The target is a response regulator transcription factor from Dyadobacter, possibly just one domain of it: MLDNYKTSKKRDLLTPRQNEIARYLIQGLCTSFIAEKTGLHISTISTFKSAIFQKLGIDNVLKLKQILEADEN

The starting binder is an antibody Fv, numbered sequentially along each chain: VH: QVQLVQSGAEVKKPGSSVKVSCKASGDSLYDYLVSWVRQAPGQGLEWMGGIAQMADFTNYAPKFQDTVTITADKSTNTVYMEMRSLRSEDTAVYYCASGNLKSSDIGGFDPWGQGTLVTVSS VL: QSALTQPASVSGSPGQSITISCTGTSSNIGDSKYVSWYQQHPGKAPKLMIFDVSKRPSGVSNRFSGSKSGNTASLTISGLQVEDEADYYCSSANESLTKVVFGGGTKLTVL

Structure prediction before any mutation:
Amino acid sequence: MLDNYKTSKKRDLLTPRQNEIARYLIQGLCTSFIAEKTGLHISTISTFKSAIFQKLGIDNVLKLKQILEADEN
Amino acid sequence: QVQLVQSGAEVKKPGSSVKVSCKASGDSLYDYLVSWVRQAPGQGLEWMGGIAQMADFTNYAPKFQDTVTITADKSTNTVYMEMRSLRSEDTAVYYCASGNLKSSDIGGFDPWGQGTLVTVSS
Amino acid sequence: QSALTQPASVSGSPGQSITISCTGTSSNIGDSKYVSWYQQHPGKAPKLMIFDVSKRPSGVSNRFSGSKSGNTASLTISGLQVEDEADYYCSSANESLTKVVFGGGTKLTVL
Repeated sequence: MLDNYKTSKKRDLLTPRQNEIARYLIQGLCTSFIAEKTGLHISTISTFKSAIFQKLGIDNVLKLKQILEADEN
Repeated sequence: QVQLVQSGAEVKKPGSSVKVSCKASGDSLYDYLVSWVRQAPGQGLEWMGGIAQMADFTNYAPKFQDTVTITADKSTNTVYMEMRSLRSEDTAVYYCASGNLKSSDIGGFDPWGQGTLVTVSS
Repeated sequence: QSALTQPASVSGSPGQSITISCTGTSSNIGDSKYVSWYQQHPGKAPKLMIFDVSKRPSGVSNRFSGSKSGNTASLTISGLQVEDEADYYCSSANESLTKVVFGGGTKLTVL
């Protein structure tokens, strides 16, 4: 994904499923609860986390929270 | 359930590219992690990279990051591995292997494709 | 040298038990939940025998068991049979299952 996007909101880089997982992550929900709620394996939640972090150029949930809360404005 | 069938053997010259396909039946690969693993003659297994379509994620082993591209086509239920700038040491059997992202019984690769022999020689 | 160390070969007689070791580090074996074992007969694709350290897929004989202690994972085959003669590979994956390493393989000979 090396497109020359001009985007005003970083959450627009995420697929709808990635956005859903990202919102659970910033709420502090544990990985097992997210897995159960989404019907995915626990390791799959970790895969989504890696994908989200790679797209946004971040390395922790606190930075994810900052990005998503800024975009909500 | 899911069954993986790979494209046929290929003979390539050094410096060329190869694109191997891995087509699934019985279930959608969208719900699967698909990895590519190669095995040179008389050697062990070497992980190259993988794709998780559901997560929009592709990852490569560092050794292959500059020469391998893994892609997917959801409409044909097929994953591809393309390797560029082939060298004679890239002669190997190339396997696709899958793990179900939604199942409680994932944790390893099952099933595997039958393998695709790629021979690189002048 | 591969990231996971296996003996090059192991042998046993029919009916015996044998164990194949797979030694790594705390990060790839000690703390990993995602250790797998594969059986490969000549000319065939690998077959999953053990996943998540000690679980067996449907259709795999209960003669195959997996365990882990410290930074060493082990595959134990009890009641050894001639058809168990094959190459065996351990594997470790990261938490997201998107980075995978294999051991160098062990040739099991049944005498």

The site centres on the target helix running from I42 to K55 and the loop before it. Heavy-chain CDR-H2 lies against this helix and reaches target T15 and Q18, CDR-H3 meets target H41 and T44, and the light chain covers target S43, S46 and T47. All structures and outcomes here are computed, and none is confirmed by experiment.

## Mutant 1: heavy-chain F57S/S103I

Heavy-chain F57 rests on target S50, A51 and Q54, while S103 only grazes target H41. Against the starting design, F57S/S103I is predicted to win on binding, and both swaps are kept.

S57 gives up most of the helix contact. I103 packs against target G39 and L40 and forms a backbone hydrogen bond with G39. A better hold on this loop may explain the gain, but the two swaps cannot be separated.

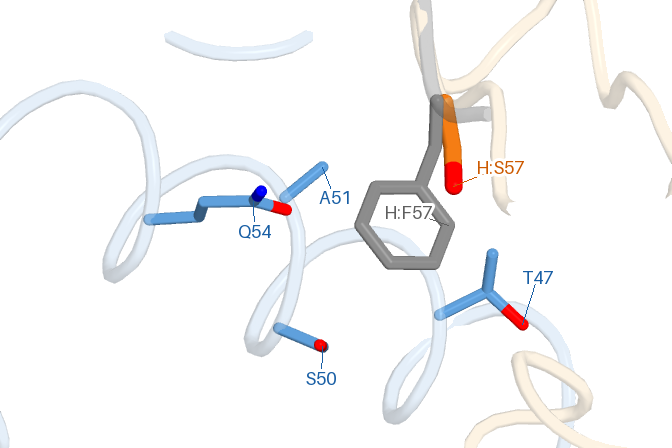
Heavy-chain F57S beside target T47, S50, A51 and Q54, with the old side chain gray, the new one orange and the target blue. Only one of the repeated predictions is pictured each time, with dashes for its possible hydrogen bonds; the discussion ignores those that don't recur across predictions.

## Mutant 2: heavy-chain A55L/S57T

Heavy-chain A55 sits against target T47 and F48, its backbone hydrogen-bonded to Q18. Nearby S57 brushes target T47 and A51. Following A55L/S57T, predicted affinity falls sharply below the best design so far.

No reliable pose emerges. Leucine may overfill alanine's space, though this pair alone cannot assign blame.

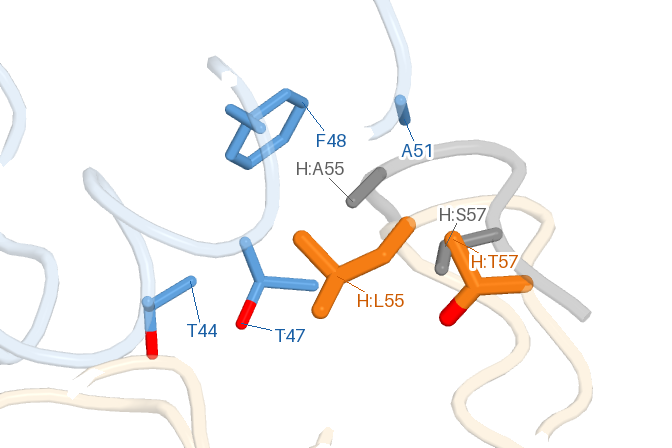
Heavy-chain A55L/S57T with target T44, T47, F48 and A51.

## Mutant 3: light-chain S96Y/L97I

In CDR-L3, S96 contacts target S46 and hydrogen-bonds through its backbone to target T47, while L97 leans on target S43. The S96Y/L97I mutant is predicted to perform far worse than the best design so far.

Y96 adds contact with target S50, but I97 scarcely reaches the target, and heavy-chain A55 slips off target T47. The bulky ring may shift the binder along the helix.

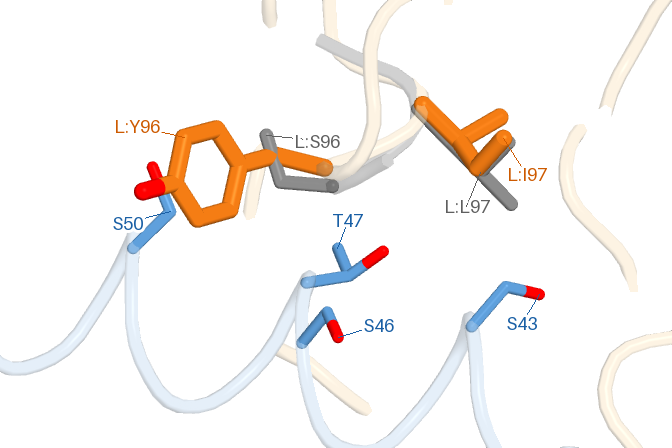
Light-chain S96Y/L97I with target S43, S46, T47 and S50.

## Mutant 4: light-chain Y34F/S96R

Light-chain Y34, in CDR-L1, lies against target H41 and S43, and S96 holds target S46 and T47. The Y34F/S96R mutant loses much of its predicted affinity.

F34 retains only target S43, while R96 extends to target S50. Either the missing hydroxyl or the long, charged arginine could be responsible.

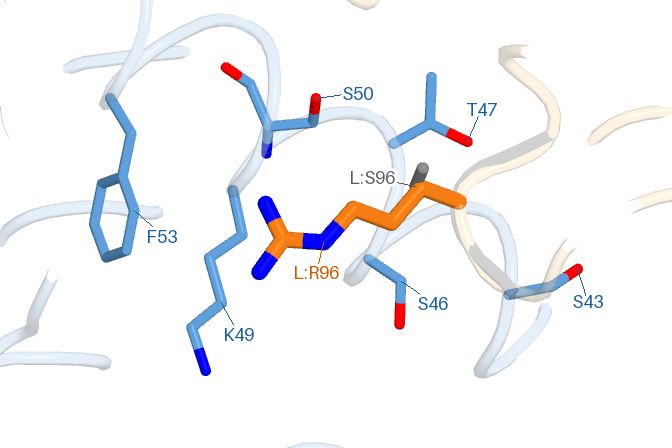
Light-chain S96R with target S43, S46, T47, K49, S50 and F53.

## Mutant 5: heavy-chain A55V

This swap adds two methyl groups where heavy-chain A55 meets target T47 and F48. With A55V, the binder is predicted to bind less tightly than the best design so far.

Valine keeps alanine's contacts, yet light-chain S96 loses its packing against target S46. Accommodating the branched side chain probably nudges the rest of the interface.

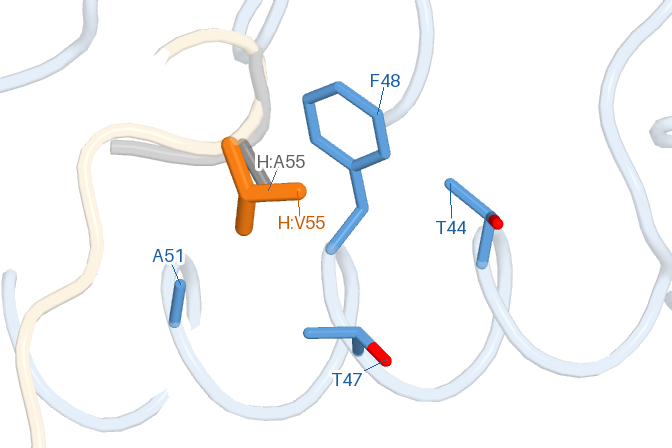
Heavy-chain A55V with target T44, T47, F48 and A51.

## Mutant 6: heavy-chain A55L

Leucine now replaces the same alanine, facing target T47 and F48, with no accompanying swap. Against the best design so far, A55L is predicted to lose heavily on binding.

The binder cannot be placed with confidence, so A55L alone suffices to explain mutant 2. Alanine, valine and leucine fare worse in order of size, which suggests a tight space.

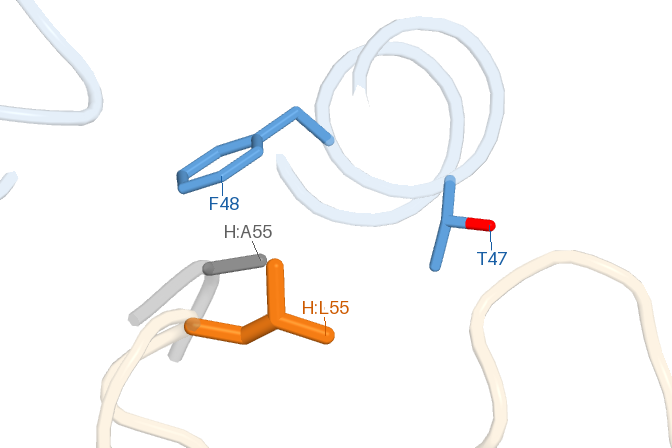
Heavy-chain A55L with target T47 and F48.

## Mutant 7: heavy-chain K102I, light-chain T98L

Heavy-chain K102 skims target G39, L40 and H41, and light-chain T98 skims target S50. Following K102I/T98L, computed affinity decreases steeply.

There is no dependable pose, and the faint original contacts do not explain the loss. Even residues that hardly meet the target are not necessarily free to become hydrophobic.

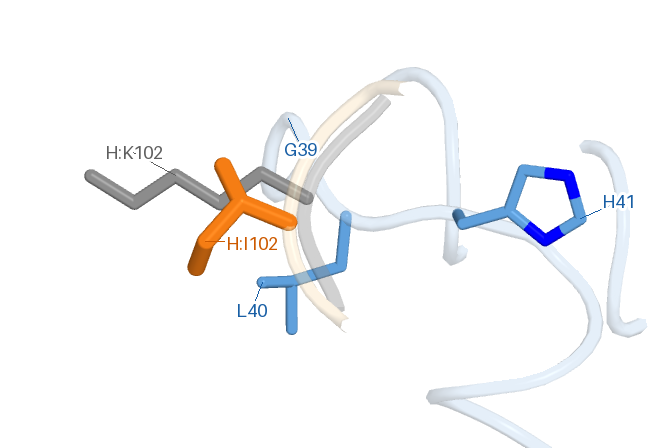
Heavy-chain K102I with target G39, L40 and H41.

## Mutant 8: light-chain Y34A

This swap removes the ring that lies on target H41 and S43. The Y34A mutant is predicted to perform about on par with the best design so far, and tyrosine stays.

A34 makes no lasting target contact, so the ring seems dispensable. This points toward S96R as the problem in mutant 4, without proving it.

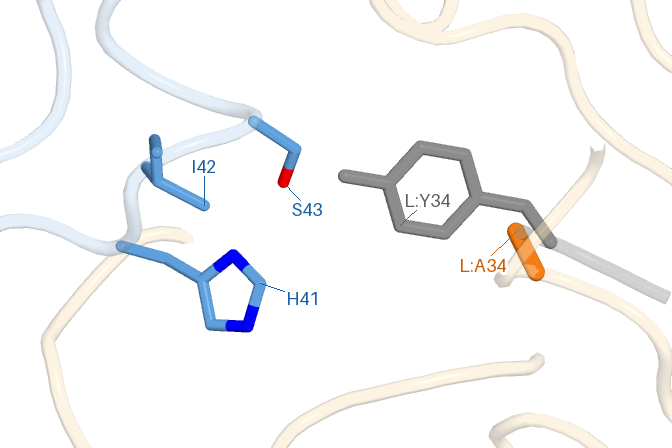
Light-chain Y34A with target H41, I42 and S43.

## Mutant 9: heavy-chain D56E, light-chain S96T

Heavy-chain D56 touches target T15 and forms a salt bridge with target K55, while light-chain S96 sits at target S46 and T47. The D56E/S96T mutant suffers a large loss of predicted affinity.

The salt bridge survives and T96 adds target S50, but heavy-chain A55 loses target T47. Each swap adds just one carbon, suggesting that fit is exacting at one or both positions.

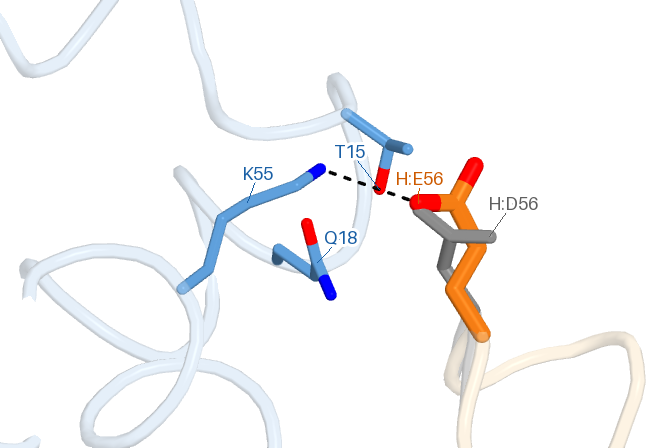
Heavy-chain D56E with target T15, Q18 and K55.

## Mutant 10: heavy-chain D56W, light-chain T98F

Aromatic rings replace heavy-chain D56, the partner of target K55, and light-chain T98, near target S50. With D56W/T98F, the binder is expected to bind far less tightly.

No convincing pose results. Tryptophan cannot form the salt bridge and needs much more room, a plausible cause, although phenylalanine may contribute.

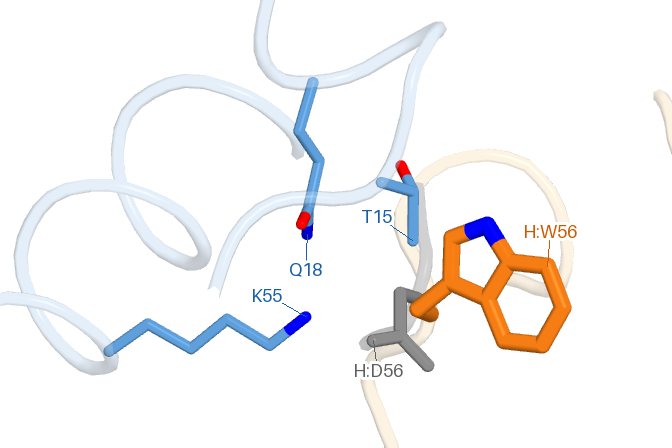
Heavy-chain D56W with target T15, Q18 and K55.

## Mutant 11: heavy-chain D105G

Heavy-chain D105, in CDR-H3, has no consistent target contact. Against the best design so far, still mutant 1, D105G wins on predicted binding and is carried forward.

Glycine itself only brushes target H41, S43 and T44. However, the backbones of heavy-chain S104 and I106 now hydrogen-bond to target S43, and light-chain Y34 gains target I42. In exchange, heavy-chain A55 releases target T47, and light-chain S96 releases target S46 and T47. Added flexibility or removal of the charge probably lets the loop settle differently.

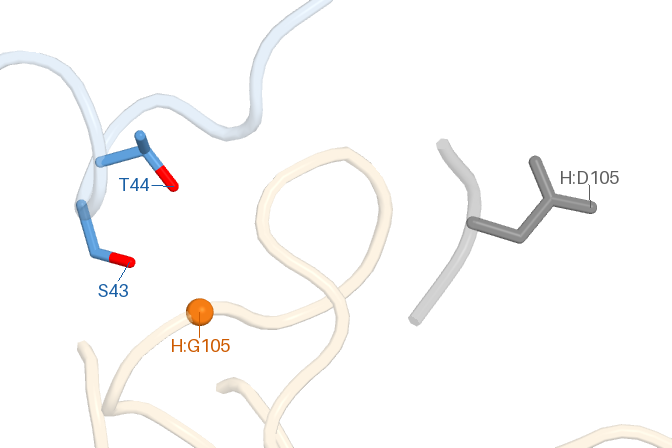
Heavy-chain D105G with target S43 and T44, the old binder laid onto the new pose.

## Mutant 12: heavy-chain K102S/S104D

Heavy-chain K102 lightly touches target G39, L40 and H41, while the S104 backbone hydrogen-bonds to target H41 and S43. Following K102S/S104D, predicted affinity is roughly maintained, and the pair is not adopted.

S102 forms a backbone bond with target H41, and heavy-chain I103 regains its hold on target G39 and L40. Meanwhile D104 disengages, heavy-chain I106 loses its bond to target S43, and light-chain Y34 leaves target H41 and I42. Gains and losses appear to cancel.

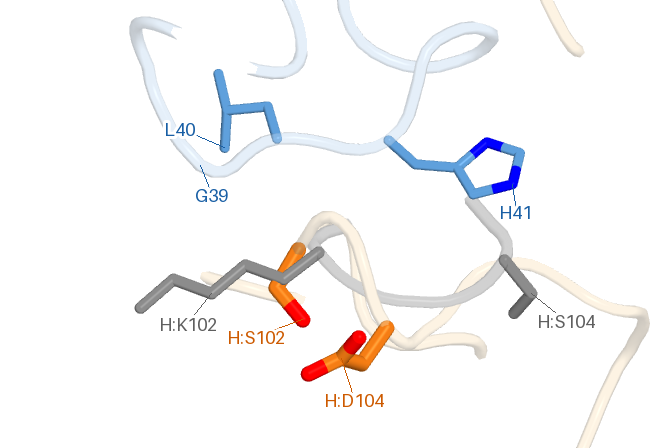
Heavy-chain K102S/S104D with target G39, L40 and H41.

## Mutant 13: heavy-chain L101R, light-chain S96T

Heavy-chain L101 rests on target T44, with backbone bonds to target H41 and T44. The light-chain S96 backbone currently bonds to target S50. The L101R/S96T mutant is predicted to perform far worse than the best design so far.

Its pose is uncertain. Arginine may disrupt a closely packed anchor, but S96T also features in mutant 9 and could share the blame.

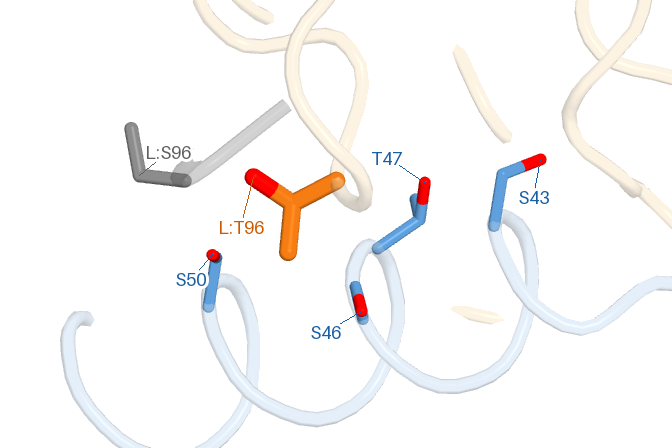
Light-chain S96T with target S43, S46, T47 and S50, the mutant laid onto the earlier design's pose.

## Mutant 14: heavy-chain N100D

This swap puts a negative charge at a CDR-H3 position with no stable target contact. The N100D mutant keeps about the same predicted affinity and is not retained.

Aspartate also stays clear of the target, and its similar shape presumably leaves the loop undisturbed.

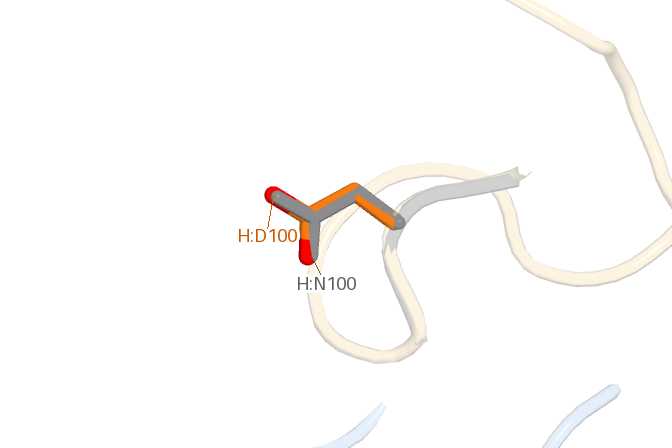
Heavy-chain N100D, with no target residue close enough to draw.

## Mutant 15: heavy-chain S104D, light-chain L97F

Heavy-chain S104 bonds through its backbone to target H41 and S43, and light-chain L97 contacts target S43 and S46. With S104D/L97F, the binder is predicted to bind more tightly, making this the best design so far.

F97 lies against target S43, while D104 loses steady contact. Heavy-chain K102 and I103 gain backbone bonds to target H41 and G39 respectively, and I103 reaches target E36. Heavy-chain I106 and light-chain Y34 lose the same contacts as in mutant 12. Since that mutant shares S104D and only ties, phenylalanine may make the difference, though neither swap is tested alone.

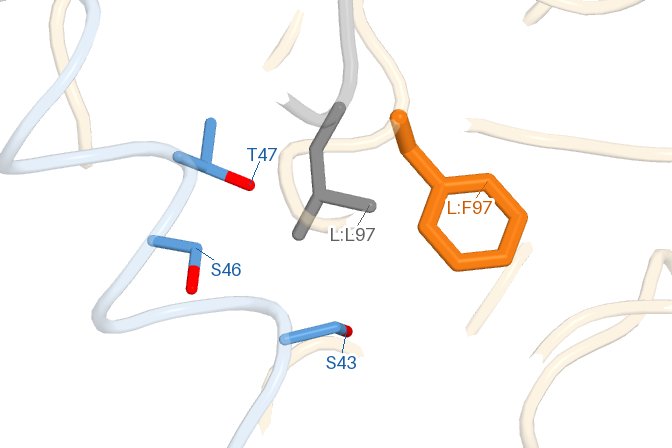
Light-chain L97F with target S43, S46 and T47.

## Mutant 16: light-chain F97S

A small polar side chain replaces the ring on target S43. Against the best design so far, F97S is predicted to lose on binding.

S97 merely grazes target T47, and heavy-chain K102 loses its backbone bond to target H41. The ring's broad surface probably helps position the neighbouring CDR-H3 as well.

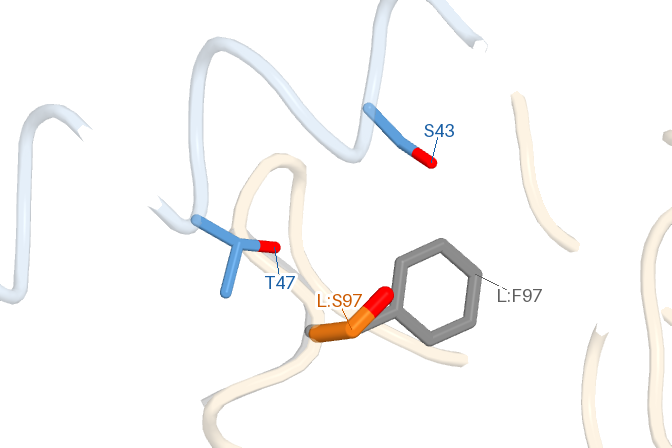
Light-chain F97S with target S43 and T47.

## Mutant 17: heavy-chain G105S, light-chain S96N

Heavy-chain G105 just reaches target H41, and light-chain S96 is back on target S46 and T47. Following G105S/S96N, predicted affinity decreases relative to the best design so far.

S105 remains peripheral. In the light chain, N96 adds target S50, Y34 regains target H41, and E95 hydrogen-bonds to target S46. Heavy-chain K102, however, loses its backbone bond to target H41, which may outweigh these additions. Either swap could be the cause.

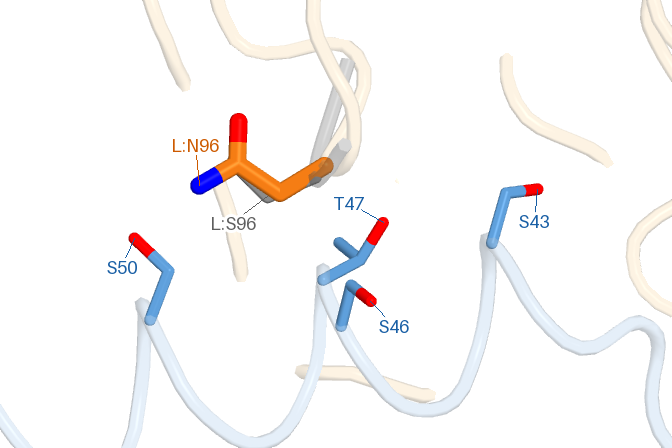
Light-chain S96N with target S43, S46, T47 and S50.

## What this target wants

The best design overall is mutant 15, carrying heavy-chain F57S/S103I/S104D/D105G and light-chain L97F. Its interface is confidently modelled, and its predicted binding is far better than at the start.

Its sequence is: VH: QVQLVQSGAEVKKPGSSVKVSCKASGDSLYDYLVSWVRQAPGQGLEWMGGIAQMADSTNYAPKFQDTVTITADKSTNTVYMEMRSLRSEDTAVYYCASGNLKIDGIGGFDPWGQGTLVTVSS VL: QSALTQPASVSGSPGQSITISCTGTSSNIGDSKYVSWYQQHPGKAPKLMIFDVSKRPSGVSNRFSGSKSGNTASLTISGLQVEDEADYYCSSANESFTKVVFGGGTKLTVL

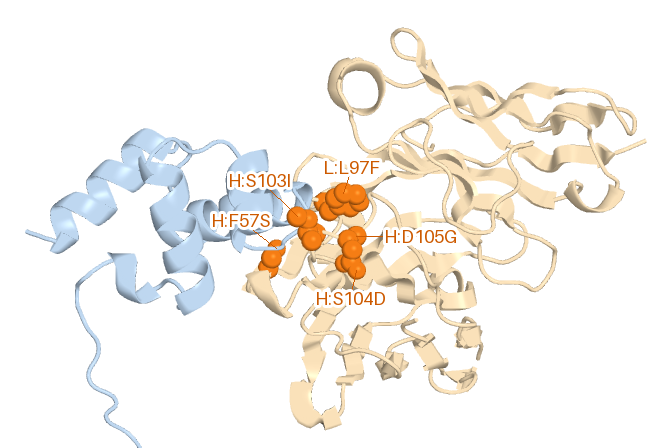
The final complex, with the target pale blue, the binder pale orange and the side chains changed from the start as orange spheres.

In heavy-chain CDR-H2, the predictions favor a close fit: a small A55 against target T47 and F48, and a short, acidic D56 facing target K55. Hydrophobic M54 covers target L40 and F48 but is never varied.

In CDR-H3, they favor backbone bonds from heavy-chain residues 101 to 103 to target G39 and H41, with hydrophobic L101 and I103 packing alongside and glycine at 105. In the light chain, they favor a small S96 at target S46 and T47 and an aromatic F97 over target S43, while the Y34 ring seems optional where tested.

The clearest things to avoid are extra bulk at heavy-chain 55 and serine at light-chain 97. Every mutant that enlarges light-chain 96 or replaces heavy-chain D56, heavy-chain L101 or light-chain T98 also loses predicted affinity, though always alongside a second swap.